Substitutions in a nanobody against a bacterial CopC domain-containing protein

Target, a bacterial CopC domain-containing protein: MDLRPRTLIATLVIALAAAGTMSAHMAYSKSIPAKDAKLNASPDHLQVWFTQDPEPAVSQISLEGPDGEVSLGKTAVGDEQSLVAEVPATLAPGSYTVKWRSAGDDGHVLRGDFAFSIATAE

Starting nanobody (VHH), numbered sequentially: EVQLVESGGGLVQPGRSLTLSCAASGSSFSDDGYGWYRQAPGKQRELVAAIYEESTSYADSVKGRFTISRDNAKNSIYLQMNSLRPEDTALYYCARFHSDLDGDMYWGQGTQVTVSS

This is the structural model for those sequences.
């Protein structure tokens, strides 16, 4: 009899316990656009989710494009432990980097980035 | 370059008040965020209060007792500390959260607050 499902469950529980200990600090969870997304259209907002509520006065999103920094709307705390910024301009095709700074309850500042691209129209 | 100079620290008795000031120099004062951090001996530096535009953040341990404010005309940030407790004893640092996220946070040299009977 193969009991591999129980072995996998036990391994997952151990990993989650370790991850729970490490989550004493805030961490990136997911984003819109997703990391390394290849889009066919300009997004109208950026959103980054975290493992704790972002401190609003510390947290900010910025966007770098092919021609330099892109102006965004004011960074706000969104739903489900996220930061949101509006993208008022239509972004040209090319490679983009989203940068973020945030902090959770202890005020420890974290930084990160992720990229996305917008395809050239045919 | 950005410089931050804190002042207003001192030795006070529990229950008393202090006002900390942070004078900022350099360009774009009103575009940036600012905060107060503190570090007690043997502890990690922690956020006390922060302000960016209309948004404020406070540590739970200081809510209702401390108030952060800014004066754009004087390029200054303030921390009003009321009902001080011995646990508030720490070196208090002003910090600047630059609007350009590639830029480092800037820190002052700190001003000591000691609350002792």
């Amino acid at each position: 009899m193969d009991l591999r499902p129980r072995t996998l469950i036990a391994t997952l529980v151990i990993a989650l316990a370790a991850a729970g200990t490490m989550s004493a600090h805030m961490a990136y969870s997911k984003s819109i656009p997703a990391k390394d997304a290849k889009l066919n259209a300009s997004p109208d907002h950026l959103q980054v989710w975290f493992t704790q509520d972002p401190e609003p006065a510390v947290s900010q999103i910025s966007l770098e494009g092919p021609d330099g920094e892109v102006s965004l709307g004011k960074t706000a705390v969104g739903d489900e432990q996220s930061l949101v910024a509006e993208v008022p301009a239509t972004l040209a095709p090319g490679s983009y980097t989203v940068k973020w700074r945030s902090a959770g309850d202890d005020g420890h500042v974290l930084r990160g980035d992720f990229a996305f691209s917008i395809a050239t129209a045919e | 370059e950005v410089q931050l100079v804190e002042s207003g620290g001192g030795l006070v008795q529990p229950g008393r008040s202090l006002t900390l000031s942070c004078a900022a120099s350099g360009s774009s004062f009103s575009d940036d965020g600012y905060g107060w951090y503190r570090q007690a001996p043997g502890k990690q530096r922690e956020l006390v209060a922060a302000i960016y535009e209309e948004s404020t953040s406070y540590a739970d341990s200081v809510k209702g007792r401390f108030t952060i404010s800014r004066d754009n005309a004087k390029n200054s940030i303030y921390l009003q500390m009321n009902s001080l407790r011995p646990e508030d004893t720490a070196l208090y640092y002003c910090a600047r959260f630059h609007s350009d996220l590639d830029g480092d946070m800037y820190w002052g040299q700190g001003t000591q607050v000691t609350v002792s009977s």

All structures and effects on binding were predicted computationally, and none was measured.

(1) The A50W+T56V variant was predicted to bind more weakly than the template (the best design so far, initially the starting nanobody). In CDR2, A50 had grazed target A57 and V58, and T56 target P56 and A57. The variant could not be placed reliably, so crowding by the large indole was only a possible cause.

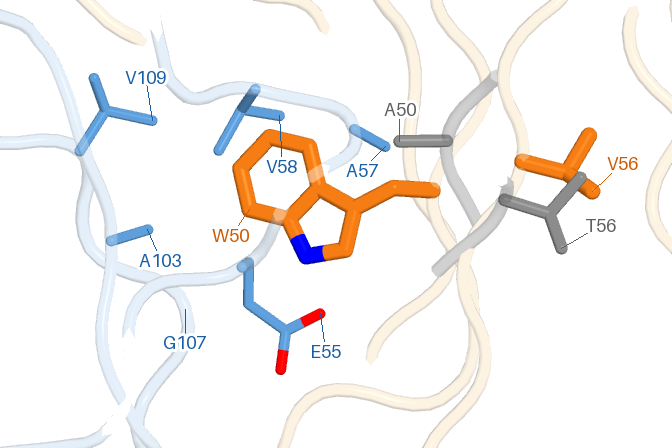
A50W+T56V near target E55, A57, V58 and G107, with old side chains gray, new ones orange and target residues blue. Dashes in these pictures mark polar contacts in a single prediction; only those that persist from model to model count as bonds in the text.

(2) For S55D+S99I+D104S, the computed outcome was strongly negative for binding. CDR2 residue S55 had rested against target A57, while S99 and D104 in CDR3 had lightly touched target Q60 and R111, respectively. No dependable binding mode emerged to explain the loss.

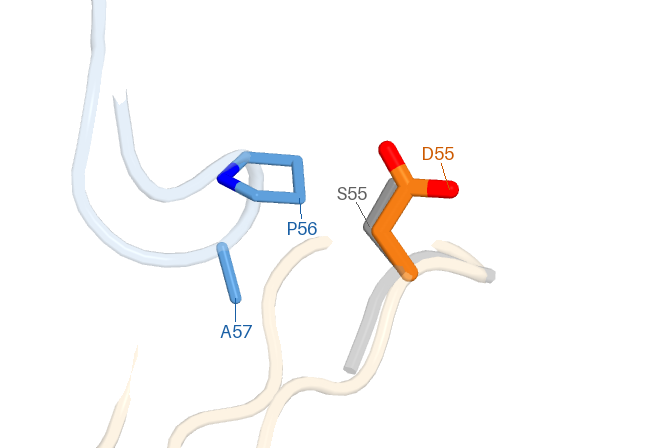
S55D laid onto the template's pose, beside target P56 and A57.

(3) S57R+F97L+L101Y was predicted to be affinity-neutral and was not retained. In a shifted pose, CDR2 residue R57 replaced the serine's hydrogen bonds with a salt bridge to target E55. In CDR3, residue 97 moved from target V58 to E55 and A57. Y101 gave up most of the leucine's packing across target Q60, S62, K99, W100 and R101, but its backbone bonded to target R101 and R111. Binder D102 lost its salt bridge to target K99. Gains and losses may have cancelled.

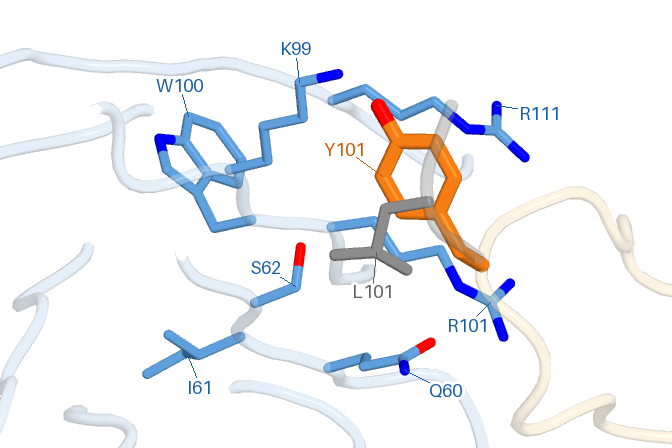
L101Y among target Q60, S62, K99, R101 and R111.

(4) F97W+M105W was modelled as a probable wash, and the template stayed. W97 lay against target V58 as the phenylalanine had, while W105, also in CDR3, extended its contact from target V109 to V58 and R101. Larger rings thus seemed to fit here without adding a benefit.

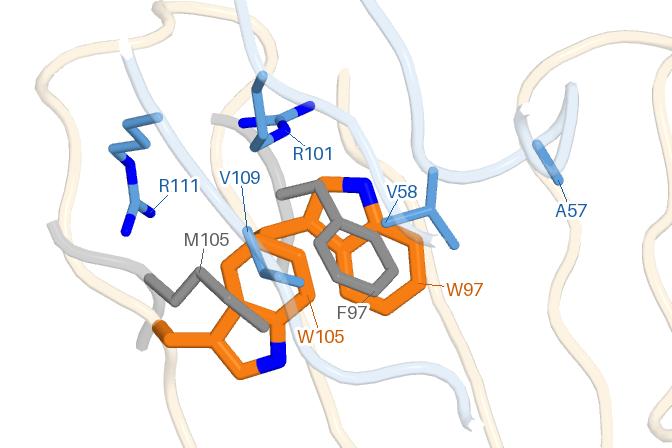
F97W+M105W with target V58, R101 and V109.

(5) With A50G+T56I, predicted affinity was neither raised nor lowered appreciably, and the template stood. Both new residues only brushed target A57, consistent with peripheral roles. Added packing of binder framework residue L47 on target V58, and of binder Y52 on target Q60, brought no evident advantage.

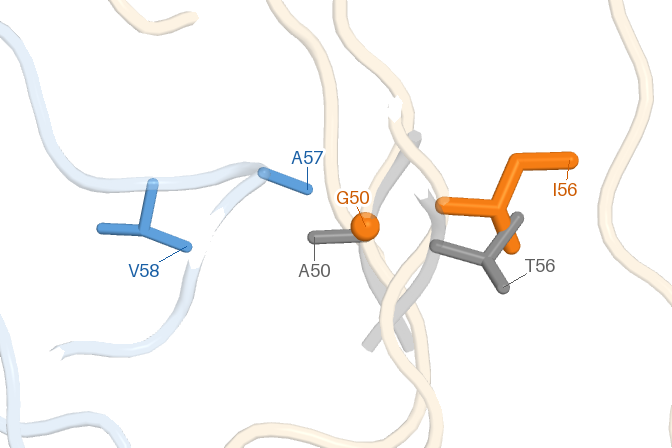
A50G+T56I beside target A57 and V58.

(6) The Y52M+S99M+D102E variant was expected to bind far less tightly than the template. It removed the CDR2 ring resting on target A57, enlarged the residue beside target Q60 and lengthened the CDR3 acid paired with target K99. Without a trustworthy model of the complex, the damaging change could not be identified.

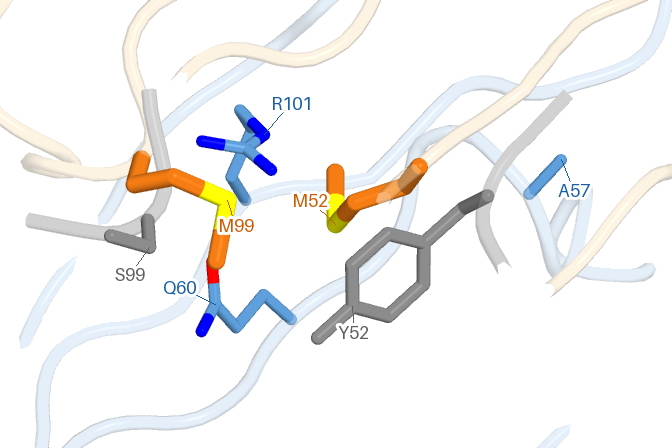
Y52M+S99M with target A57, Q60 and R101.

(7) In the F97L+L101R+G103D variant, predicted binding was weaker than in the template. Its placement was uncertain, leaving the new contacts unknown. Arginine would have put a positive charge where L101 had packed against target K99 and R101. The smaller side chain by target V58, or the loss of a flexible glycine near target R111, could also have contributed.

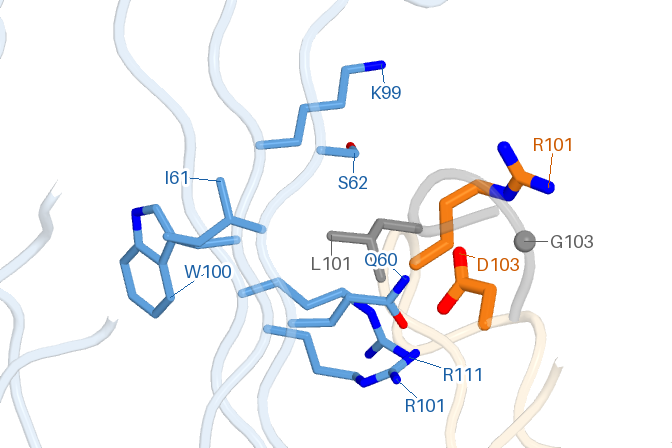
L101R+G103D laid onto the template's pose, with target Q60, K99, R101 and R111.

(8) The computed outcome of S55R+L101T+G103A was essentially flat, so the template was kept. R55 hydrogen-bonded to the target backbone at P56, S59 and T75. T101 packed more narrowly than leucine, against target Q60 and I61, but bonded to target S62, and the backbones of T101 and A103 engaged target R111. These polar contacts may have offset the lost packing.

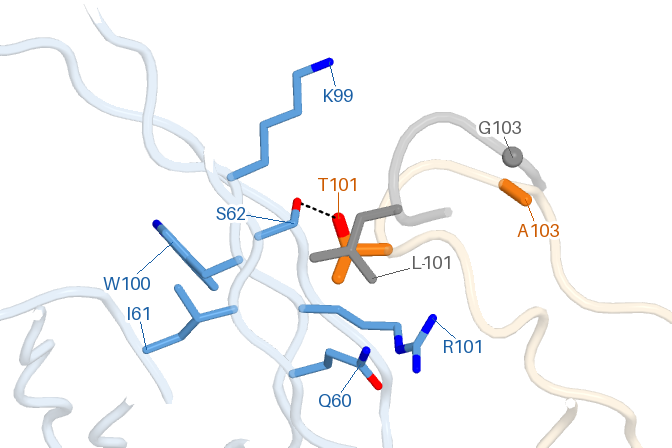
L101T+G103A with target Q60, I61, S62 and K99.

(9) T56V+S57M+L101E was affinity-neutral in the prediction and was not carried forward. M57 traded the serine's hydrogen bonds for packing against target E55, V58 and G107, while E101 made no consistent contact. Because the nanobody adopted a different pose, the result did not show that glutamate suited the leucine's original site.

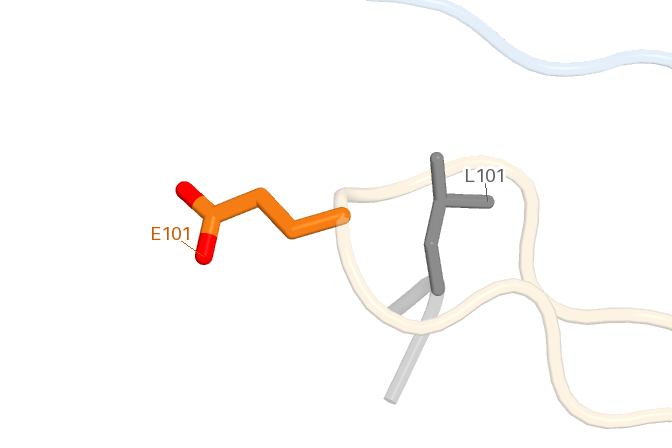
L101E with the template laid onto the variant's pose, and no target residue near enough to be drawn.

(10) S55T+S99A was modelled as a probable large improvement and became the template. T55 kept the contact with target A57, added packing against target P56 and hydrogen-bonded to target K74. Threonine retains a hydroxyl and adds a methyl group, which plausibly suited this partly nonpolar loop surface. A99, like the serine, only grazed target Q60, against which binder Y52 now packed. Neither substitution was tested alone.

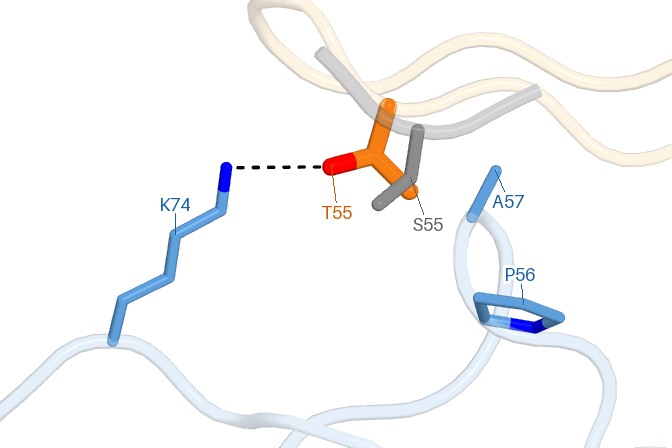
S55T beside target P56, A57 and K74.

(11) With A50L+L101V+D102Y, predicted affinity fell far below that of the new template. L50 gained packing against target E55, A57 and V58 in a shifted pose, but V101 merely skimmed target R101, where leucine had spanned Q60 to S62 and K99 to R101. Y102 still lay against target K99 but could form no salt bridge. The weakened CDR3 contacts probably outweighed the CDR2 gain.

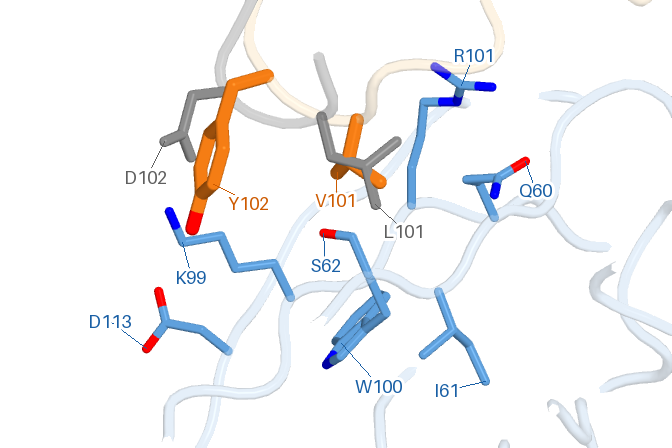
L101V+D102Y with target Q60, S62, K99, W100 and R101.

(12) The G33A+Y52N+H98P variant was predicted to bind more tightly than the template and replaced it. A33 brought CDR1 into light contact with target A57 and V58. N52 gave up the tyrosine's contacts with target Q60 but hydrogen-bonded to the backbone of target A57. P98 preserved the backbone bond to target R101, and the backbone of A99 gained one to target Q60, perhaps because proline restrained CDR3. Binder T55 lost its bond to target K74, and binder S57 its bond to target A57. The gain could not be assigned to one substitution.

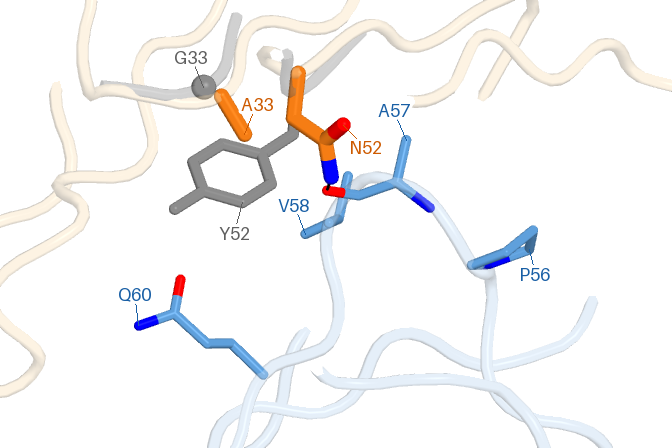
G33A+Y52N with target P56, A57, V58 and Q60.

(13) In the I51W+L101Y variant, modelled binding was far weaker than in the template. Residue 51 in CDR2 remained marginal to target A57. Y101 reached target R111 and G112 but left Q60, I61 and S62, and binder framework residues Y37 and L47 lost their hydrogen bonds to target G107 and D106 while forming other contacts nearby. Since Y101 had appeared in neutral variant 3, the penalty may have depended on W51 or the changed template.

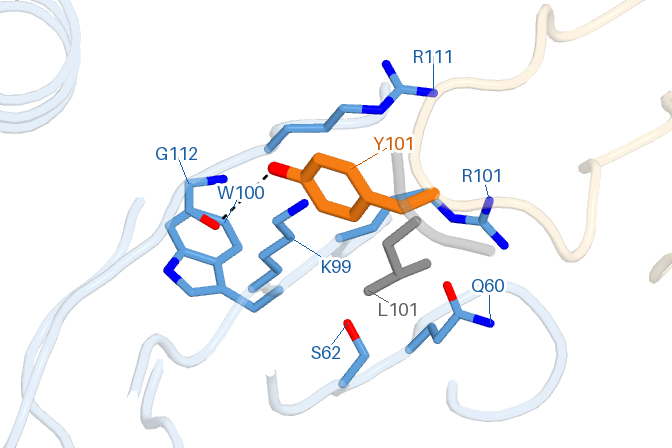
L101Y with target K99, W100, R101, R111 and G112.

(14) For Y58H+D102S, the computed outcome was about level with the template, which was retained. Neither residue at CDR2 position 58 made lasting contact. S102 replaced the salt bridge to target K99 with a hydrogen bond, suggesting that a small, neutral polar partner could suffice for this lysine.

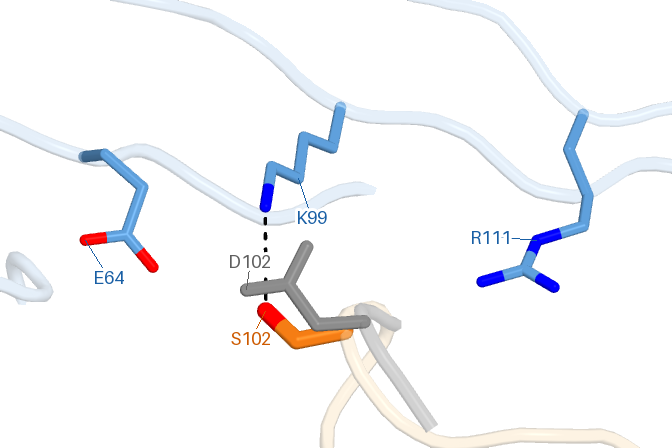
D102S with target E64, K99 and R111.

(15) D104L+M105E was predicted to be affinity-reducing. E105 stayed against target V109 and exchanged the methionine's packing on target R111 for a salt bridge. L104 only grazed that arginine, whereas the aspartate had made no stable contact. Binder Y37 and L47 again lost their bonds to target G107 and D106. The new ion pair may not have repaid these losses and the cost of placing a charge beside a valine.

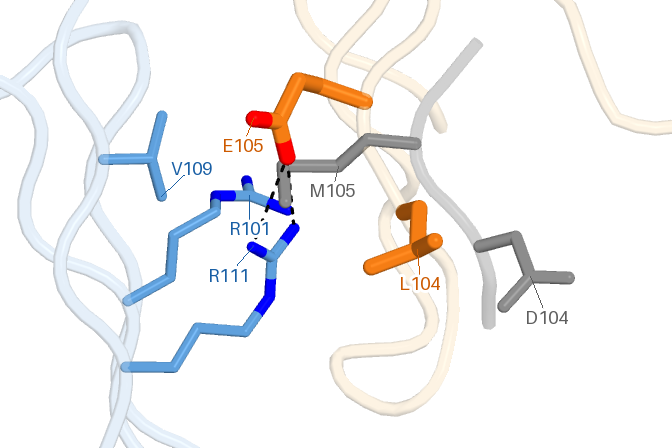
D104L+M105E with target R101, V109 and R111.

(16) L101W+G103E was modelled as a probable large impairment. W101 touched the same target residues as leucine, and E103 kept the glycine's backbone bond to target R111, so the local contacts did not explain the result. Elsewhere, binder L47 and A99 lost backbone bonds to target D106 and Q60, and binder F97 left target R101, possibly because the added bulk disturbed the fit.

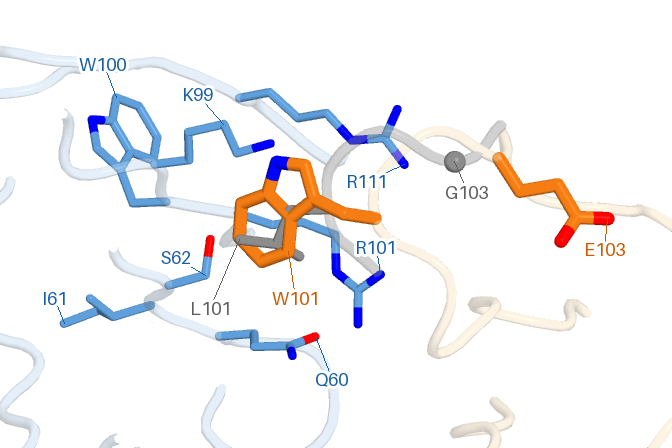
L101W+G103E with target Q60, S62, K99, R101 and R111.

The best design was variant 12, which carried G33A+Y52N+S55T+H98P+S99A and was predicted to bind far better than the starting nanobody.

Final sequence: EVQLVESGGGLVQPGRSLTLSCAASGSSFSDDAYGWYRQAPGKQRELVAAINEETTSYADSVKGRFTISRDNAKNSIYLQMNSLRPEDTALYYCARFPADLDGDMYWGQGTQVTVSS

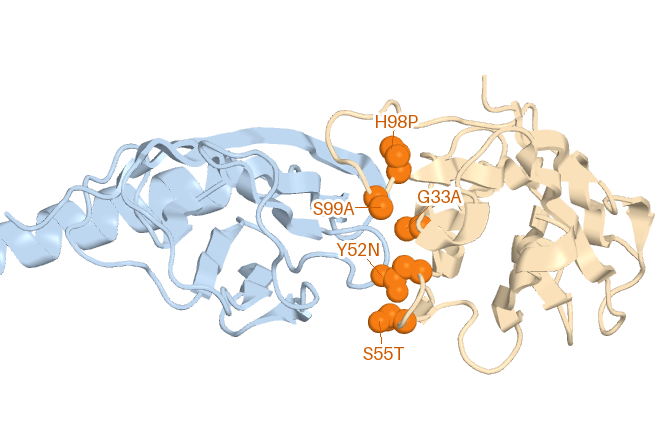
The final complex, with the target pale blue, the binder pale orange and side chains that differ from the start as orange spheres.

Overall, the predictions favored compact polar CDR2 side chains against the target loop from E55 to V58. Binder N52 bonded to the backbone of target A57, T55 rested on target P56, and S57 bonded to target E55, while the binder's acidic E53 and E54 paired with target K74. Framework residues Y37 and L47 held target G107 and D106.

In CDR3, they favored hydrophobic side chains: F97 against target V58, R101 and V109, M105 against target V109 and R111, and L101 across the target strands bearing Q60 and W100. Aspartate or serine at binder position 102 suited target K99, and the compact P98, A99 and G103 supplied backbone hydrogen bonds.

The predictions disfavored combinations with bulky residues at binder positions 50, 51 or 99, acids at 55, 103 or 105, or larger residues at 102, and no variant replacing L101 improved on its template. Because substitutions were always made together, these preferences for individual positions remained inferences.